# Reading an antibody interface with an XRE family regulator

An isoleucine at the end of a target helix lies where the heavy and light chains of this antibody both meet their antigen. Other nonpolar side chains sit near it, with acidic residues on either flank. The target is an XRE family transcriptional regulator from Actinomycetes, and the binder is an antibody Fv.

Target sequence: MTDLAMRPLGRAAHKASVESASPAIVARLQEVLGRDVVAIITGKTPRQVSRWISGDATPPLGEQRLLRDTFQVVELLAEVDPDEVVRAWFIGMNPQLEDAAPAEVIAEGRVRDVMAAARAFVNAG

Starting design: VH: QVQLQQSGPRLVRPSQTLSLTCAISGDSVSRGFVSWNWIRQSPSRGLEWLGYTQYSEEWNNDYAVSVKSRITVNPDTSRNQFTLQLNSVTPEDTALYYCARGRKIIPFGYWGQGTLVTVSS VL: QSALTQPASVSGSPGQSITISCTGTSSDIGGYDNVSWYQQHPDKAPKVLLYYVSIRPSGVSSRFSGSKSGNTASLTISGLQAEDQADYHCSSVDDNGYWVFGGGTKLTVL

Binder residues are labelled HC for the heavy chain or LC for the light chain, and numbering is sequential along each chain. Each mutant carries one substitution and is compared with the parent, meaning the best design so far. Every structure here, and every gain, loss or tie, is a computational estimate rather than a measurement.

## HC I105L

HC I105, in CDR-H3, nestles among target I40, I91, A101 and E104, and its backbone hydrogen-bonds to E104. Following HC I105L, predicted binding to the target is reduced, and the parent stays.

The mutant cannot be placed reliably on the target, so there are no new contacts to read. Leucine is as large as isoleucine but branches farther from the backbone, which suggests a problem of shape in this setting.

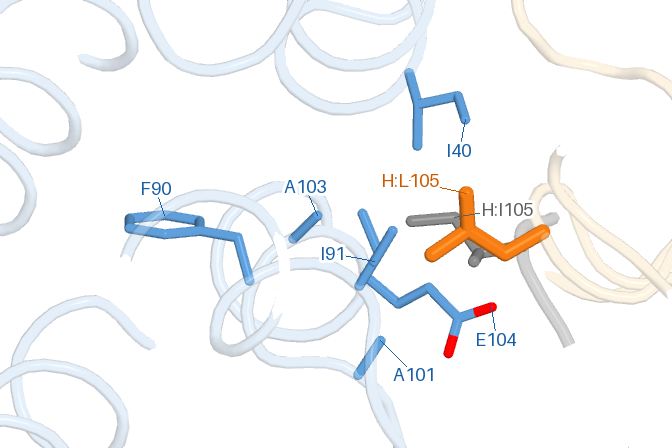
HC I105L, with the old side chain in gray, the new one in orange and target I40, I91, A101 and E104 in blue. Throughout, dashed lines are the polar contacts of just the one model drawn; some don't hold up in repeat predictions, and the text doesn't count them.

## HC R31L

HC R31, in CDR-H1, only grazes target E98. In silico, the HC R31L mutant's affinity is on par with the parent's, and the substitution is set aside.

Leucine finds no lasting partner, and elsewhere LC D33 is no longer close to the like charge of target D36. The arginine probably contributes little in this parent.

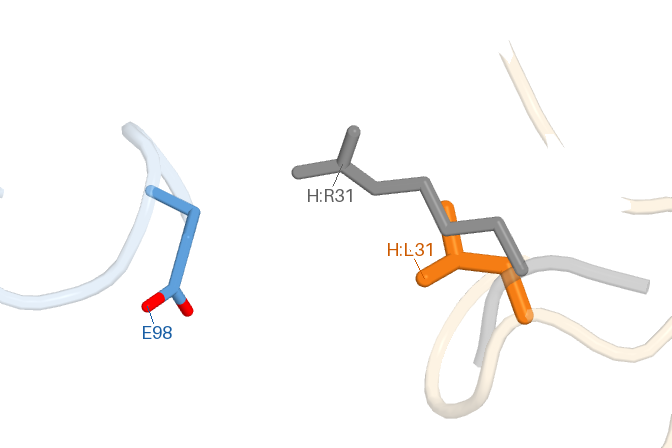
HC R31L, shown with target E98.

## HC K104N

HC K104, in CDR-H3, rests against target I40. HC K104N is expected to leave binding as is, so lysine remains.

Asparagine meets target I40 too. A nonpolar neighbor has no use for lysine's charge, which may be why a shorter, neutral side chain serves equally well.

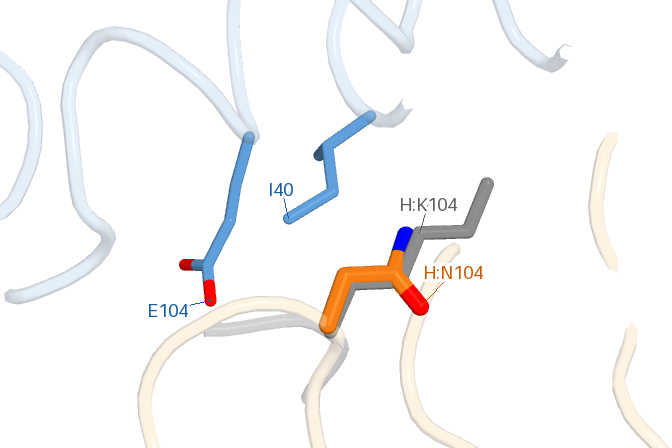
HC K104N, shown with target I40 and E104.

## LC G31W

LC G31, in CDR-L1, brushes target R35. Under LC G31W, the modelled affinity of this binder does not move, and glycine is kept.

The new residue hydrogen-bonds to target R35 through its backbone, while the salt bridge from LC D95 to target R47 disappears. A backbone bond needs no indole ring, so the added bulk seems to be tolerated without being useful.

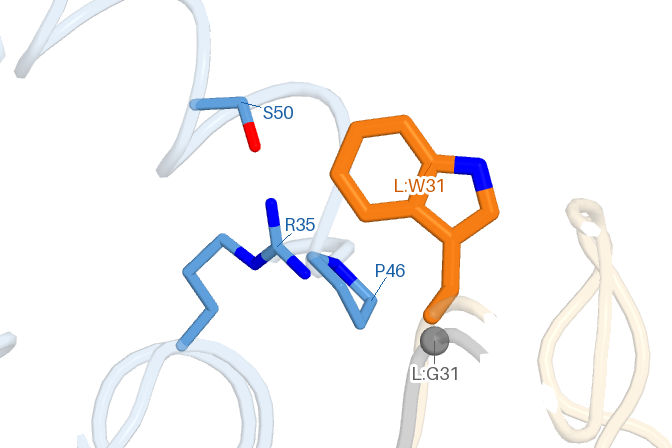
LC G31W, shown with target R35, P46 and S50.

## LC D95R

LC D95, in CDR-L3, forms a salt bridge with target R47. Following the charge reversal LC D95R, computed binding is essentially unaltered, and the parent stands.

Arginine makes no steady contact with the target, and LC Y52 loses its hydrogen bond to target D36. The salt bridge appears dispensable, as is common when water can solvate the separated charges.

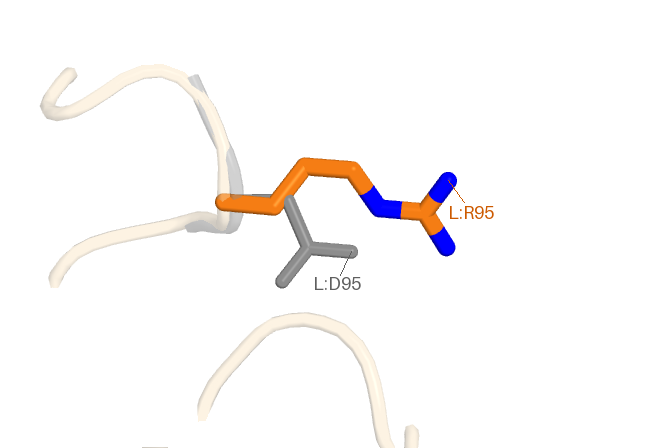
LC D95R, with the parent laid onto the mutant's pose and no target residue near enough to draw.

## HC R103G

HC R103, in CDR-H3, lies against target A100 and E104. In silico, the affinity of HC R103G roughly matches the parent's, so the substitution is not carried forward.

Glycine only skims target E104, and the bridge between LC D95 and target R47 is lost. In this parent the arginine has no salt bridge of its own, and its packing alone appears to be worth little.

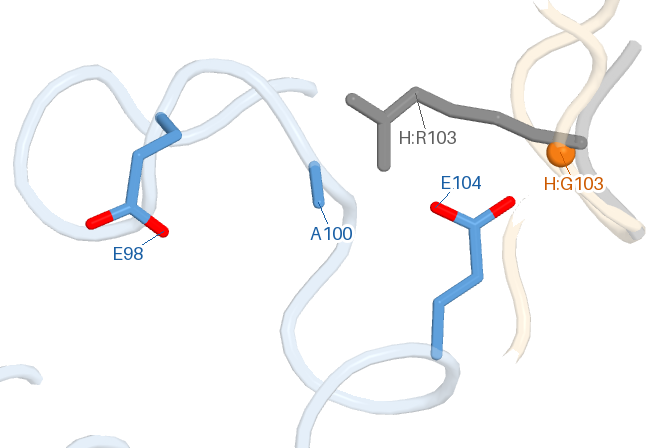
HC R103G, shown with target E98, A100 and E104.

## LC Y52R

LC Y52, in CDR-L2, hydrogen-bonds to target D36 and leans on target V37 and I91. LC Y52R is expected to leave binding about where it is, and tyrosine stays.

Arginine trades those contacts for a salt bridge with target D36. Meanwhile, LC D33 loses its backbone bond to target D36 and its bridge to target R87, and LC D95 parts from target R47. The new charge pair plausibly just offsets these losses, a reminder to look beyond the substituted residue.

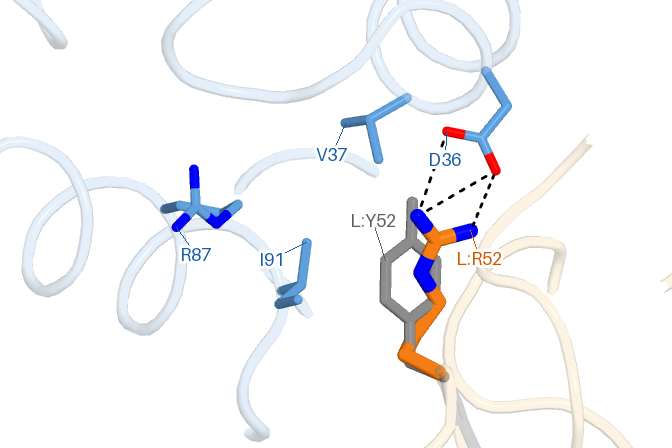
LC Y52R, shown with target D36, V37, R87 and I91.

## LC D95S

Here a small, neutral serine replaces LC D95, the CDR-L3 partner of target R47. Under LC D95S, predicted affinity holds level, and the parent is unchanged.

Serine has no persistent contact with the target. Together with the arginine mutant, this suggests that the parent does not depend on that salt bridge.

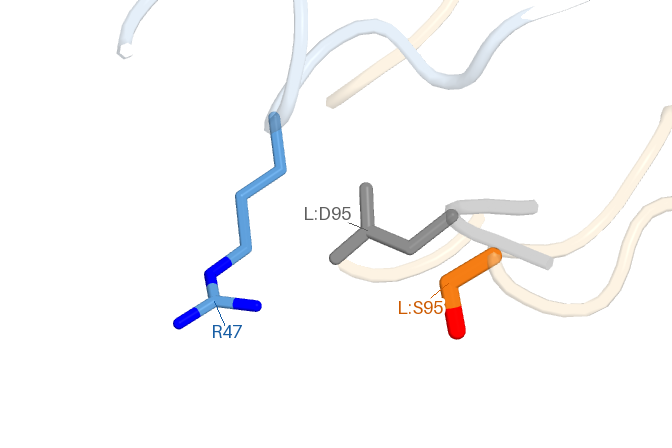
LC D95S, shown with target R47.

## LC I55Y

LC I55, in CDR-L2, touches target I91. Following LC I55Y, predicted binding is enhanced, and this mutant becomes the parent.

Tyrosine keeps target I91 and also reaches target A88, about one helical turn away. Its broad ring probably covers more of this nonpolar helix face. The gain comes even though HC I105 loses touch with target I91 and LC D95 loses its bridge to target R47.

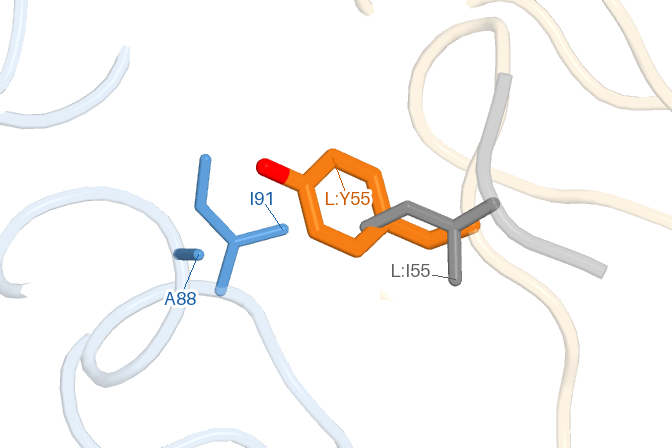
LC I55Y, shown with target A88 and I91.

## LC Y51E

LC Y51 is a framework residue that hydrogen-bonds to the backbone of target I91 and M93. In silico, the LC Y51E mutant's affinity declines steeply relative to the parent's, and tyrosine is retained.

No dependable bound arrangement emerges for the mutant. Glutamate is shorter and normally cannot donate a hydrogen bond, so it probably fails to replace the tyrosine hydroxyl while bringing a charge toward nonpolar surface.

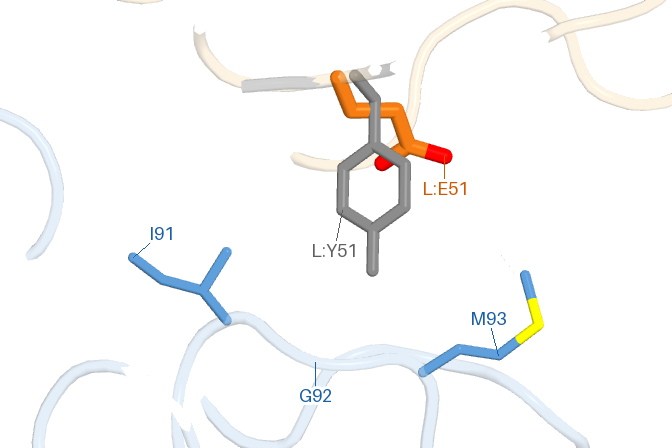
LC Y51E laid onto the parent's pose, with target I91, G92 and M93.

## LC N34Y

LC N34, in CDR-L1, makes only glancing contact with target I40. LC N34Y is expected to improve binding, and it joins LC I55Y in the parent.

Tyrosine lies against target D36 and I40 and hydrogen-bonds to the D36 backbone. Nearby, LC G31 gains a backbone bond to target R35, while LC D33 loses its bridge to target R87. The larger side chain likely fills space that asparagine leaves open.

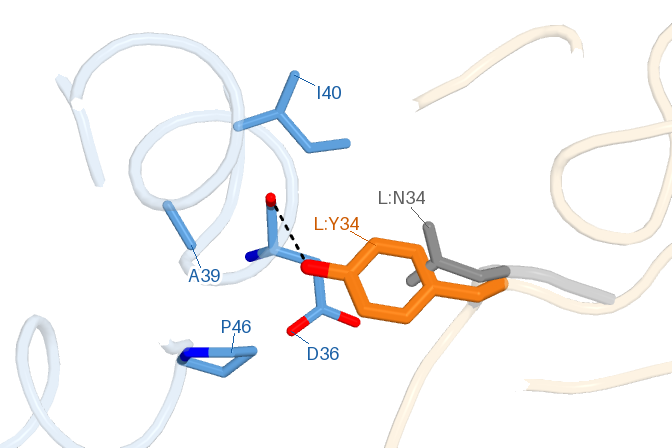
LC N34Y, shown with target D36, A39, I40 and P46.

## HC R103T

In the current parent, HC R103 of CDR-H3 touches target A100 and E104 and also forms a salt bridge with target E108. Under HC R103T, modelled affinity moves sharply downward, so arginine stays.

The mutant's placement is too uncertain to interpret. Glycine is tolerated here in the starting design, where the bridge is absent, so the arginine may matter more once it reaches target E108. Threonine's branching could also disturb the loop, and these mutants do not separate the two explanations.

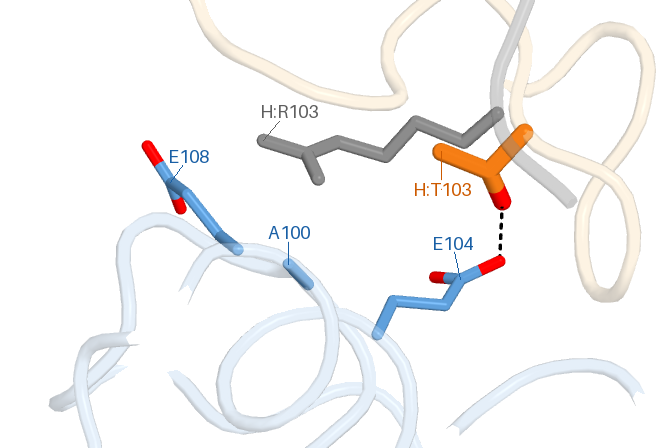
HC R103T, shown with target A100, E104 and E108.

## LC Y55V

LC Y55, in CDR-L2, spans target A88 and I91. Following LC Y55V, computed binding is reduced, and the parent keeps its tyrosine.

Valine touches only target I91, just as isoleucine does at this position. Both side chains appear too short to cover the neighboring turn of the helix.

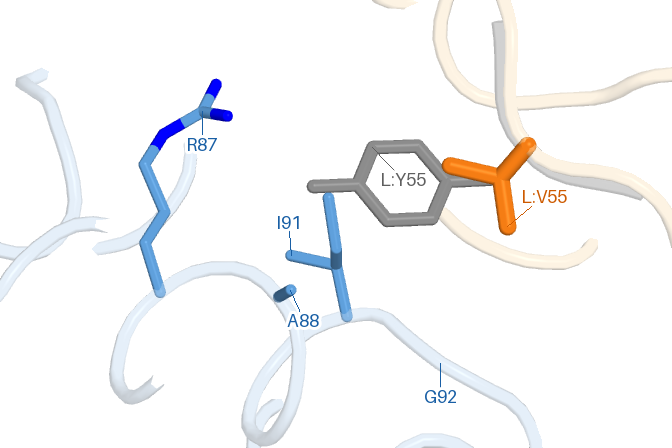
LC Y55V, shown with target R87, A88, I91 and G92.

## LC D95L

By now LC D95, in CDR-L3, has only a faint contact with target R47. In silico, the affinity of LC D95L falls far below the parent's, and aspartate remains.

Leucine gains no stable partner, and LC G31 loses its backbone bond to target R35. The contacts do not readily explain so large a drop, since arginine and serine also give up target R47 without penalty in the starting design. Leucine may suit this loop poorly, or the present parent may be more sensitive.

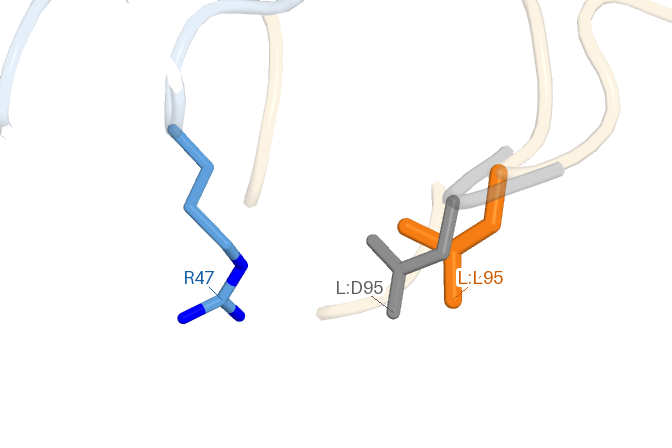
LC D95L, shown with target R47.

## HC I105L with LC Y34 and LC Y55

In this parent, HC I105 of CDR-H3 contacts target I40, A101 and E104 and keeps its backbone bond to E104, but does not reach target I91. HC I105L is expected to improve binding greatly, and the mutant becomes the parent.

Leucine holds target I40 and E104 and regains I91, giving up A101 and the backbone bond. The same substitution is predicted to weaken the starting design, which differs only at LC 34 and LC 55. One or both tyrosines probably seat the binder so that leucine's shape now fits better.

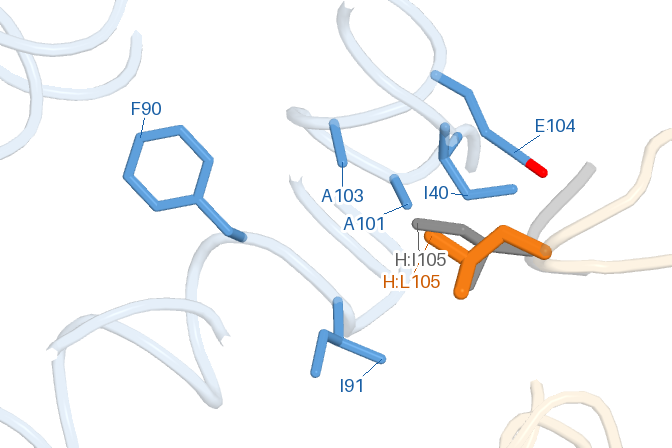
HC I105L, shown with target I40, I91, A101 and E104.

## LC Y55I

LC Y55 still covers target A88 and I91, and this substitution restores the starting residue in CDR-L2. Under LC Y55I, predicted affinity moves far downward, so tyrosine is kept.

Isoleucine retains target I91 but misses A88, and LC Y51 no longer rests against target I91. The ring at LC 55 may therefore both cover the helix and help position its neighbor.

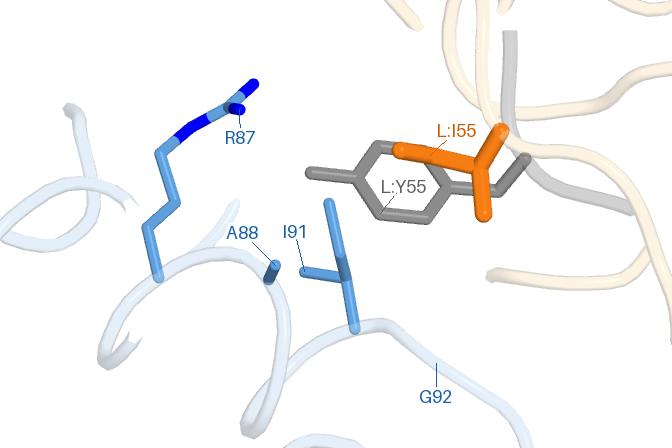
LC Y55I, shown with target R87, A88, I91 and G92.

## The design with HC I105L, LC N34Y and LC I55Y

The best design in the series carries these three substitutions. It is predicted to bind far better than the start, and its interface is modelled with confidence.

Final design: VH: QVQLQQSGPRLVRPSQTLSLTCAISGDSVSRGFVSWNWIRQSPSRGLEWLGYTQYSEEWNNDYAVSVKSRITVNPDTSRNQFTLQLNSVTPEDTALYYCARGRKLIPFGYWGQGTLVTVSS VL: QSALTQPASVSGSPGQSITISCTGTSSDIGGYDYVSWYQQHPDKAPKVLLYYVSYRPSGVSSRFSGSKSGNTASLTISGLQAEDQADYHCSSVDDNGYWVFGGGTKLTVL

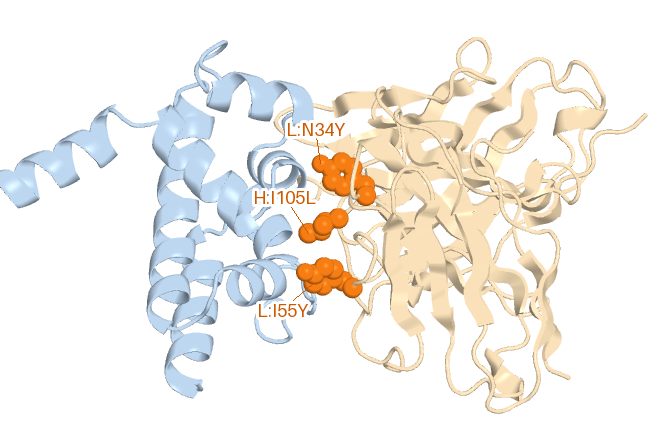
The whole final complex, with the target in pale blue, the binder in pale orange and the side chains that differ from the start as orange spheres.

## What this target wants from a binder

The predictions favor close nonpolar coverage of target I91 and I40. Tyrosine at LC 55 spans target A88 and I91, while tyrosine at LC 34 covers target I40 and bonds to the D36 backbone. With both in place, leucine is preferred at HC 105, where it touches both target isoleucines. Framework LC Y51 adds hydrogen bonds to the backbone of target I91 and M93.

On the acidic flank, the predictions favor a long, positive side chain at HC 103, where arginine pairs with target E104 and E108 in the final design. HC 31, HC 104, LC 31 and LC 52 each tolerate the replacement tried in the starting design, although that freedom may not carry over: HC R31, for example, ends up bridging to target E108.

The choices to avoid are short aliphatic side chains at LC 55, glutamate at LC 51 and, once both new tyrosines are present, threonine at HC 103 or leucine at LC 95. Overall, the predictions favor tyrosines that lie along the target's helices and a CDR-H3 whose shape is chosen together with the light chain beside it.